# Nanobody edits against BgtE-20101

A tyrosine on a loop of BgtE-20101, a protein of the powdery mildew fungus Blumeria graminis, offers a binder both a ring to pack against and a hydroxyl for hydrogen bonding. All structures and binding changes here come from a computational model judging predicted interfaces, and none is measured.

Target: MKFLNVSLITTTLSLFTSFGAAQAGDEDIVVYDCFGTMFYLESVCQSALRAHQLGQTTINGYPTRYNAQGLNGPSPHKLFPMFPNVLVYGNQSRPKYFLIVDNDGYPQGMVHLYRETYHKCSRVDGQ

Starting nanobody: EVQLQASGGGLVQAGGSLRLSCAASGSTLGIYSMAWYRQSPGKERELVAKSLRTFTEYADSVKGRFTISNDAAKNTVDLQMNSLKPEDTAVYYCNARDILYPGPGGGRGGVWGQGTQVTVSS

A model of the two together, with the target as the first chain:
């Protein structure tokens, strides 16, 4: 039996092969590029869940409320720190990169705090 | 594009079980989160359960009673609902959302299936 028609709702050879939860052991991929600093899918997803699970509890004041034009997903949105080479924010100081998380706990982009202004990061194709 | 079709609703006695299925069809590139929402009359639609990569998350009101799962062979995302209560009565909707890509192929509120009515009688 040929598997081509069974891979189902995604027809590409890429890492994006099905709907629903990814399988354990799937290769991690870069998903955001914050002006040369790369952030990976696993860290993004776990950070979104952590930010949502915290509810009104904060770690060093995070997550914090965030308002901007053109945000996707249900409001309110919040920012949660991201560090390169850290899977999920713990208590590191002076964060400069933030994940935008909507009210349903979905990642909705990243911003980089540079010279006191938030700059939107680029979405990177996962190959 | 992605198309969603939900099924499995019905009338059930309190304490009973139902299994909802959301069949996904079509093709697109993306990493999709599949989710179940519900809406009671006069209330806003609320998230019940979601699958995000390898993780699942549930509303507090359904934890321990509901389980979201992926059936890759059927290309469905199912919601097993046990120990149903009258307050679980709602129209249930499935949703597919590209979680990372805001451009072509996703990111803009996702795709919604038609609702399926669940009614739990006391």
């Amino acid at each position: 039996m040929k598997f081509l028609n069974v891979s189902l709702i995604t027809t590409t050879l890429s890492l994006f092969t099905s709907f629903g939860a990814a399988q354990a052991g799937d290769e991690d991929i870069v998903v955001y590029d914050c002006f040369g600093t790369m952030f990976y899918l696993e860290s993004v997803c776990q950070s979104a869940l952590r930010a949502h699970q915290l509810g009104q509890t904060t770690i060093n004041g995070y997550p914090t409320r965030y308002n901007a034009q053109g945000l996707n997903g249900p409001s309110p949105h919040k920012l949660f720190p991201m560090f390169p080479n850290v899977l999920v924010y713990g208590n590191q100081s002076r964060p400069k990169y933030f994940l935008i998380v909507d009210n349903d706990g979905y990642p909705q982009g990243m911003v980089h705090l540079y010279r006191e202004t938030y700059h939107k990061c680029s979405r990177v194709d996962g190959q | 594009e992605v198309q969603l079709q939900a099924s499995g609703g019905g009338l059930v006695q309190a304490g009973g079980s139902l299994r909802l299925s959301c069949a996904a069809s079509g093709s697109t590139l993306g990493i999709y989160s599949m989710a179940w929402y519900r809406q009671s009359p006069g209330k806003e639609r609320e998230l019940v359960a979601k699958s995000l990569r390898t993780f699942t998350e549930y509303a507090d009101s359904v934890k321990g009673r509901f389980t979201i799962s992926n059936d890759a062979a059927k290309n469905t995302v199912d919601l097993q609902m046990n120990s149903l209560k009258p307050e679980d009565t709602a129209v249930y909707y499935c949703n597919a959302r590209d979680i990372l890509y805001p451009g072509p192929g996703g990111g803009r509120g996702g795709v919604w299936g038609q609702g399926t009515q669940v009614t739990v009688s006391s």

Numbering is sequential along each chain. The tyrosine, target Y106, is contacted by binder S33, K50, L52, R97 and I99. Binder CDR2 also meets the target's L41–Q53 helix, while framework Y37 and L47 lie against target D104. Every edit is made on the binder template, meaning the best design so far.

## R97→L and P102→N

With R97→L and P102→N, predicted binding comes out far weaker than for the template. In CDR3, leucine still packs on target Y106 but cannot keep arginine's salt bridge to target D102. Asparagine retains proline's contact with target R123. The pose shifts, and neither edit can be singled out.

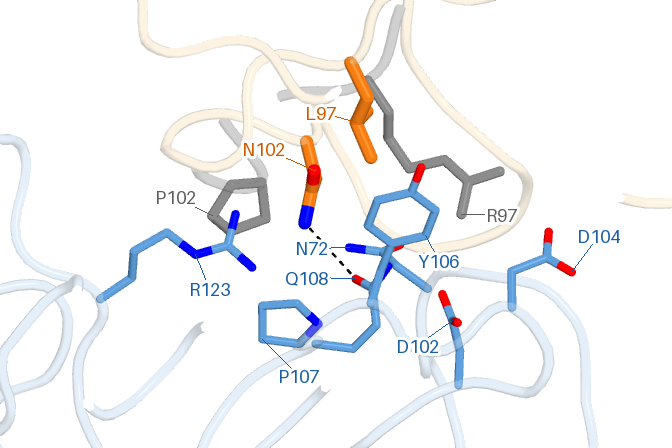
R97→L and P102→N near target D102, Y106 and R123, with old side chains gray, new ones orange and target residues blue. Each close-up shows one of several predicted models, with close polar atoms joined by dashes; the text goes by what most predictions agree on, which may be fewer bonds.

## G30→L, I31→L and R108→Y

G30→L, I31→L and R108→Y on the binder: predicted binding is sharply down. In CDR1, either side chain at 31 packs on target L41, while positions 30 and 108 lack steady contacts before and after. The harm may be indirect, since the binder moves and Y37 loses target D104.

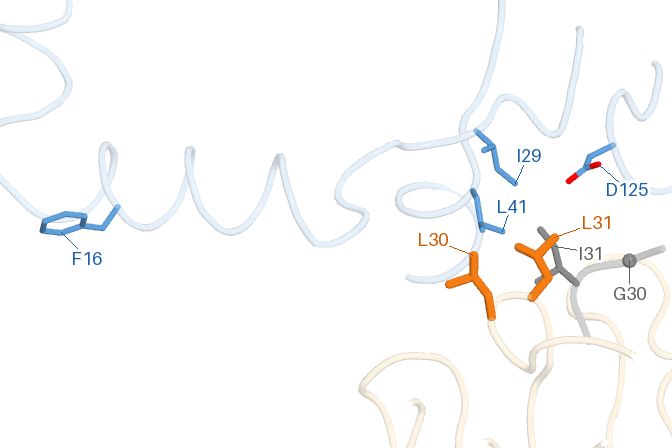
I31→L and G30→L, with target F16, I29 and L41.

## Y32→K and Y101→P

The pair Y32→K and Y101→P weakens predicted affinity. The CDR1 tyrosine packs on target F19, which lysine only grazes. In CDR3, proline replaces packing on target R123 with a backbone hydrogen bond. Lost ring packing may contribute, as may binder Y37 slipping off target D104.

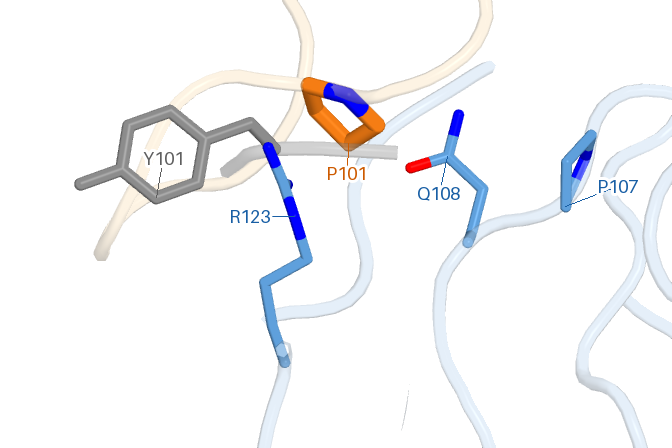
Y101→P, with target P107, Q108 and R123.

## G105→P

The G105→P design's affinity is estimated to be higher than the template's. This CDR3 glycine has no steady contact, and proline only brushes target G70, L71 and N72. However, binder G106 gains a backbone-to-backbone hydrogen bond with target L71. A more constrained loop may favor that pairing, even as binder R97 loses its salt bridge. This design becomes the template.

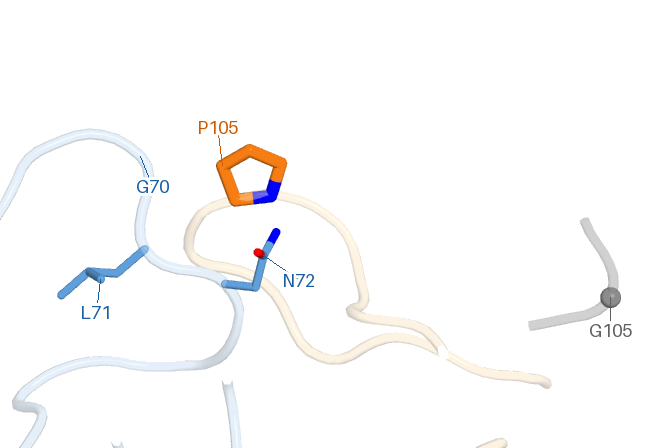
G105→P beside target G70, L71 and N72, with the old binder laid onto the new pose.

## R53→A and L100→I

Next come R53→A and L100→I, which diminish modelled binding. In CDR2, arginine packs on target L41 and C45, but alanine reaches only C45. In CDR3, isoleucine gives up leucine's packing on target V31 and Q127 and its backbone hydrogen bond to R123. Either loss could matter.

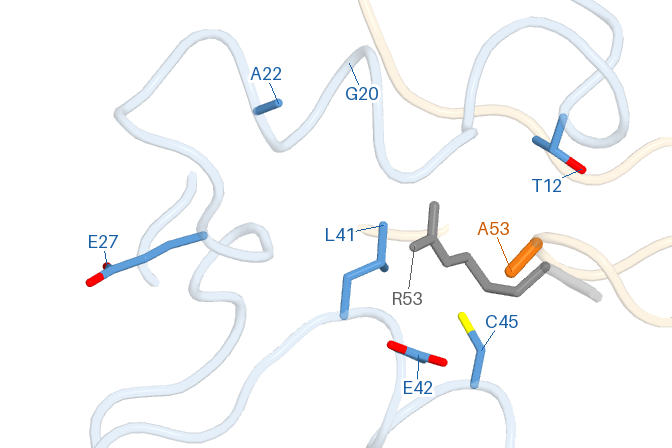
R53→A, with target L41, E42 and C45.

## G30→F, S51→K and G103→R

G30→F, S51→K and G103→R are expected to weaken the complex greatly. In the template, G30 and S51 skim target S18–G20, and the G103 backbone hydrogen-bonds to target N72. Larger side chains may crowd these places, but the model finds no reliable pose to confirm it.

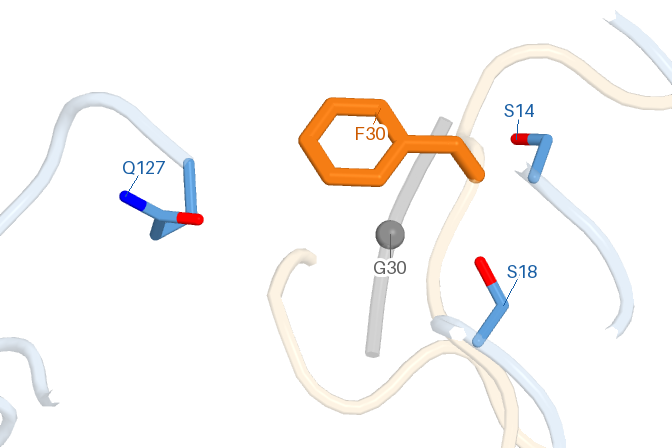
G30→F near target S14, S18 and Q127, with the variant laid onto the earlier pose.

## L52→F and P105→G

With L52→F and P105→G, computed binding is much weaker. Leucine in CDR2 spans target C45 and L49, whereas the bulkier ring keeps only C45. Binder Y37 and L47 also leave target D104. Restoring glycine undoes the earlier favorable edit, so phenylalanine's share of the loss is uncertain.

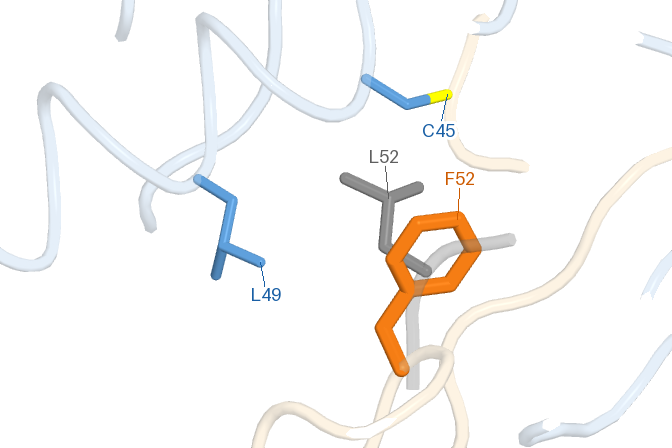
L52→F, with target C45 and L49.

## T28→I and R53→K

T28→I and R53→K on the binder: predicted binding goes up. Lysine keeps the packing on target L41 and C45 and forms a salt bridge to E42, as arginine does in the starting design but not in the template. Binder L52 regains target Y106. CDR1 position 28 has no steady contact either way, making lysine the likelier contributor, though it is not isolated. Both edits join the template.

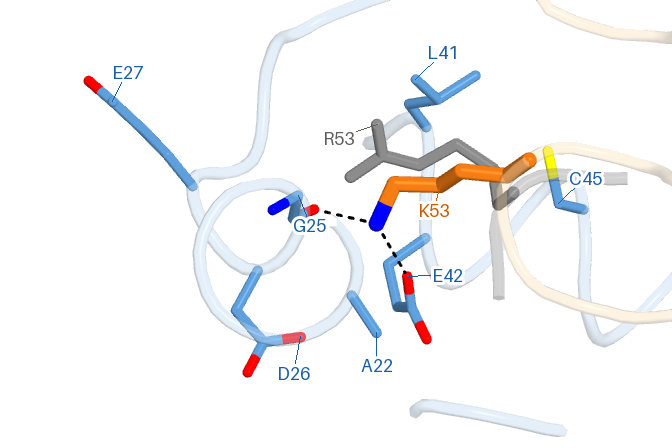
R53→K, with target L41, E42 and C45.

## G106→F

G106→F markedly weakens predicted affinity. The CDR3 glycine pairs its backbone with target L71, while phenylalanine makes no steady contact. Binder Y37 and L47 also lose their packing on target D104. Glycine probably allows a backbone shape or close approach that a large side chain prevents.

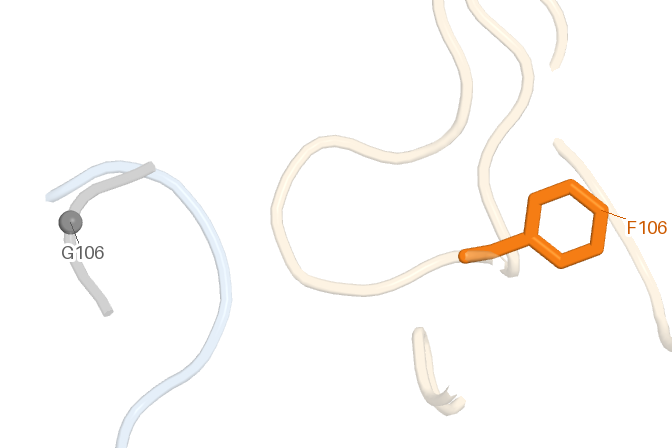
G106→F, with the old binder laid onto the new pose and no target residue close enough to draw.

## Y101→K, P102→Y and G103→A

With Y101→K, P102→Y and G103→A, affinity is estimated to exceed the template's. Tyrosine at 102 keeps proline's contacts with target N72 and R123 and adds Q108 and G109. The A103 backbone hydrogen-bonds to target N72 and Q108, where glycine only grazes N72. Lysine loses the old ring's packing on target D125 and just brushes R123. The broader CDR3 footprint plausibly explains the gain, and all three edits are carried forward.

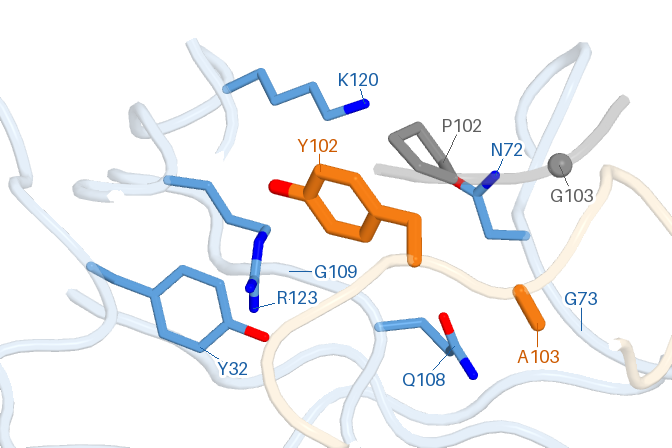
P102→Y and G103→A, with target N72, Q108, G109 and R123.

## S33→K, K101→Q and P104→Q

Here S33→K, K101→Q and P104→Q are examined, and modelled binding is greatly diminished. In the template, CDR1's small S33 packs on and hydrogen-bonds to target Y106, P104 pairs with the target G73 backbone, and K101 contributes little contact. Lysine may be too long for position 33, but no dependable pose emerges.

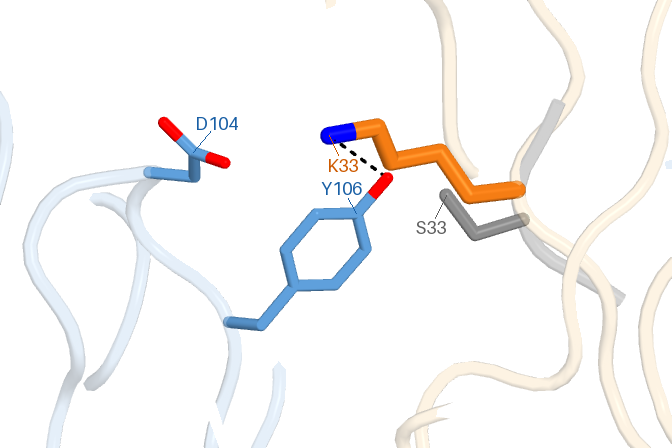
S33→K, with target D104 and Y106.

## S33→I, P104→T and G106→L

S33→I, P104→T and G106→L are expected to weaken the complex severely. Isoleucine lacks serine's hydroxyl for target Y106, and the other edits alter residues paired with the target backbone at L71 and G73. The pose is again unresolved, though the result fits a preference for glycine at binder 106.

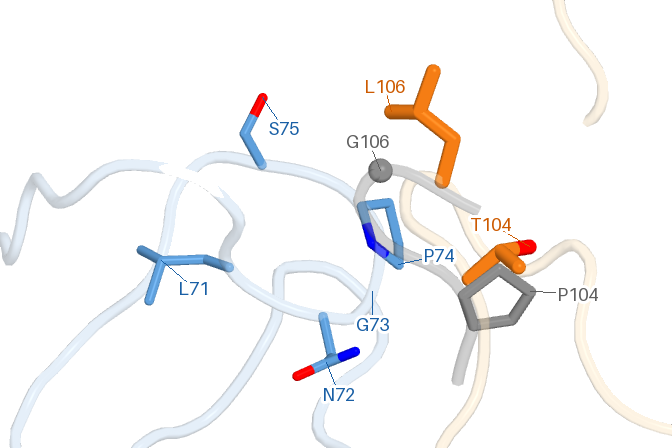
G106→L and P104→T near target L71, N72 and G73, with the variant laid onto the earlier pose.

## L29→F and Y102→F

With L29→F and Y102→F, predicted binding about equals the template's. F102 keeps all of tyrosine's packing partners and adds target Y32, suggesting that the ring matters more than the hydroxyl. In CDR1, F29 reaches target T10 and T11, where leucine has no steady contact. The additions bring no net gain, and the template stays.

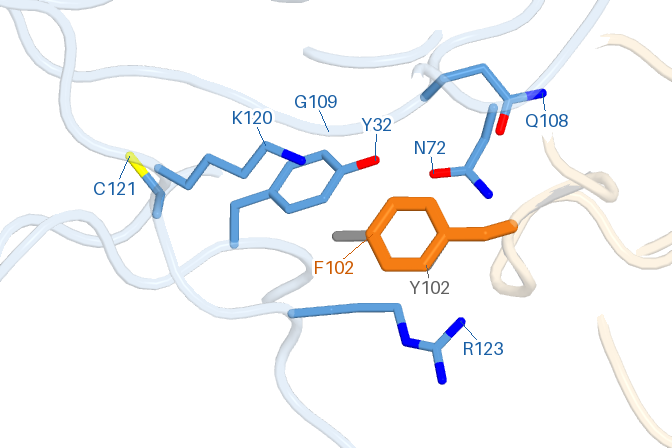
Y102→F, with target Y32, N72, Q108, G109 and R123.

## Y32→E, Y102→S and A103→Y

Y32→E, Y102→S and A103→Y on the binder: computed binding falls steeply. Serine only grazes target N72 and R123, and Y103 keeps the backbone bond to N72 but loses Q108. Binder Y32 no longer has a steady contact, and glutamate adds little. Losing the ring at 102 may be costly, and binder P104 and G106 also unpair from target G73.

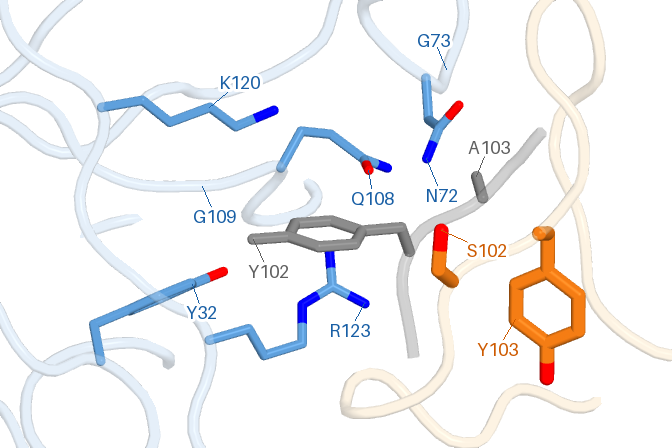
Y102→S and A103→Y, with target N72, G73, Q108 and R123.

## K50→R and K53→S

K50→R and K53→S substantially weaken predicted affinity. In CDR2, arginine preserves lysine's hydrogen bonds to the backbone of target D104 and G105, yet binder Y37 and L47 stop packing on D104, perhaps displaced by its bulk. Serine loses target L41 and trades the E42 salt bridge for a hydrogen bond. As with alanine, a short side chain may not suffice at 53.

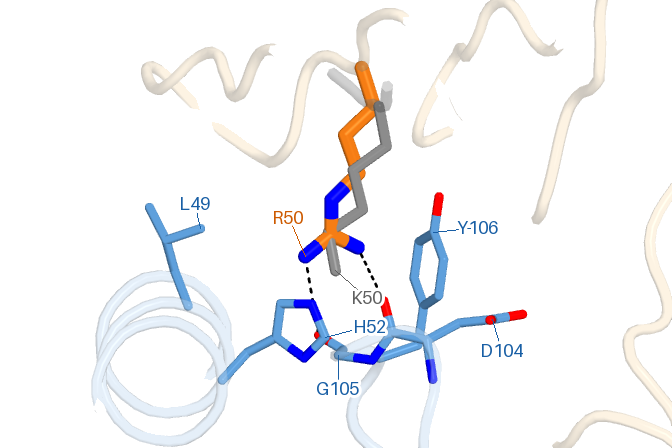
K50→R, with target D104, G105 and Y106.

## G26→F and K101→S

The design with G26→F and K101→S has a lower estimated affinity than the template. CDR1 position 26 has no steady contact either way, and serine, like lysine, only brushes target R123. Binder I99 comes off target Y106 as the pose shifts, but the edited residues' own contacts do not explain the drop.

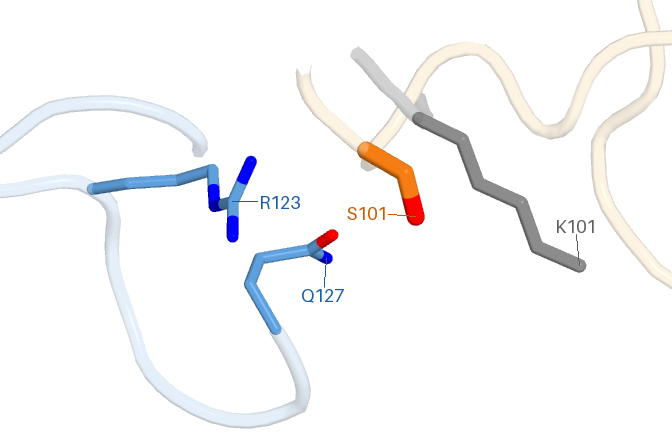
K101→S, with target R123 and Q127.

## I31→P and P105→T

I31→P and P105→T leave modelled binding essentially unaffected. Proline at 31 still packs on target L41, and threonine packs on target G70, which P105 only skims. Position 105 therefore seems not to require proline strictly. The template is retained.

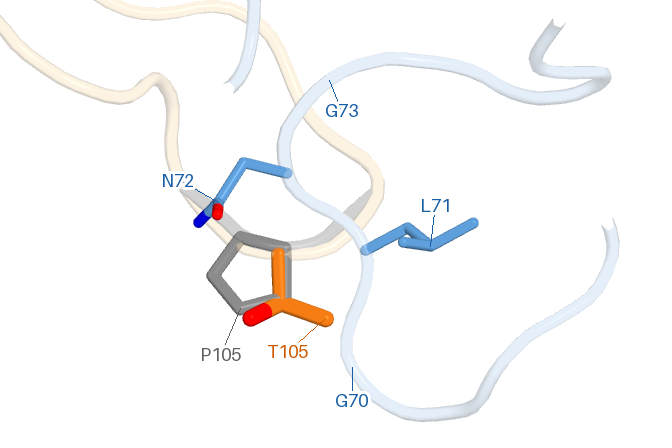
P105→T, with target G70, L71, N72 and G73.

## P105→S and R108→N

P105→S and R108→N are expected to weaken the complex. Serine adds a hydrogen bond to the target L71 backbone. In this template, however, CDR3's R108 packs on target P74 and forms a salt bridge with D104, while asparagine offers only a hydrogen bond to D104. The lost charge and reach may outweigh serine's new bond.

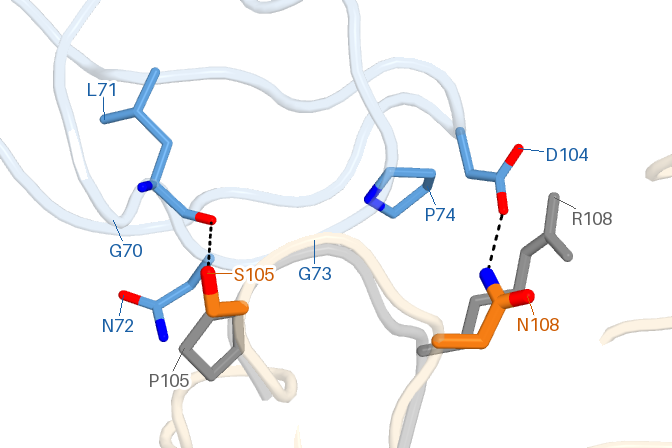
P105→S and R108→N, with target L71, P74 and D104.

## What the predictions favor

The best design carries T28→I, R53→K, Y101→K, P102→Y, G103→A and G105→P. It is predicted to bind far better than the starting nanobody, with a confidently modelled interface.

Final nanobody: EVQLQASGGGLVQAGGSLRLSCAASGSILGIYSMAWYRQSPGKERELVAKSLKTFTEYADSVKGRFTISNDAAKNTVDLQMNSLKPEDTAVYYCNARDILKYAPPGGRGGVWGQGTQVTVSS

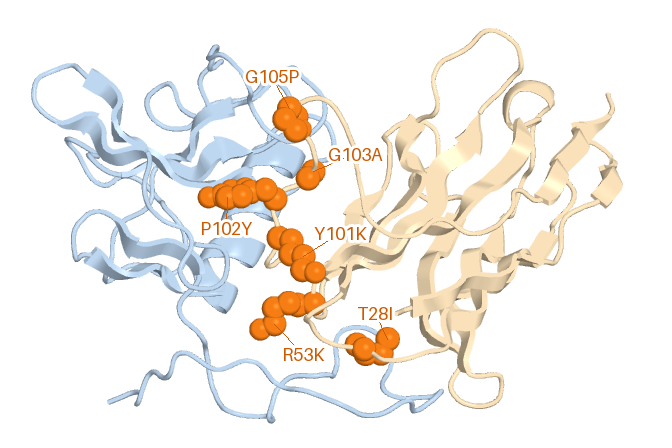
The final complex, with the target pale blue, the binder pale orange and side chains that differ from the start as orange spheres.

The predictions favor surrounding target Y106 with a small hydroxyl side chain at binder 33, lysine at 50, and packing from L52, R97 and I99. Target D104 suits framework Y37 and L47, plus a positive charge at binder 108. Along the target helix, they favor nonpolar packing from binder 31, 52 and 55, and lysine at 53 to span L41, C45 and the acidic E42.

In CDR3, the preference is for leucine at 100, an aromatic ring at 102, alanine at 103, proline or possibly threonine at 105, and glycine at 106, with the backbone hydrogen-bonding to target L71–G73. The clearest thing to avoid is bulk at binder 106. Since the remaining evidence comes from combined edits, the predictions argue more tentatively against large side chains at binder 33 and 103, short ones at 53 and 102, and changes that pull the framework off target D104.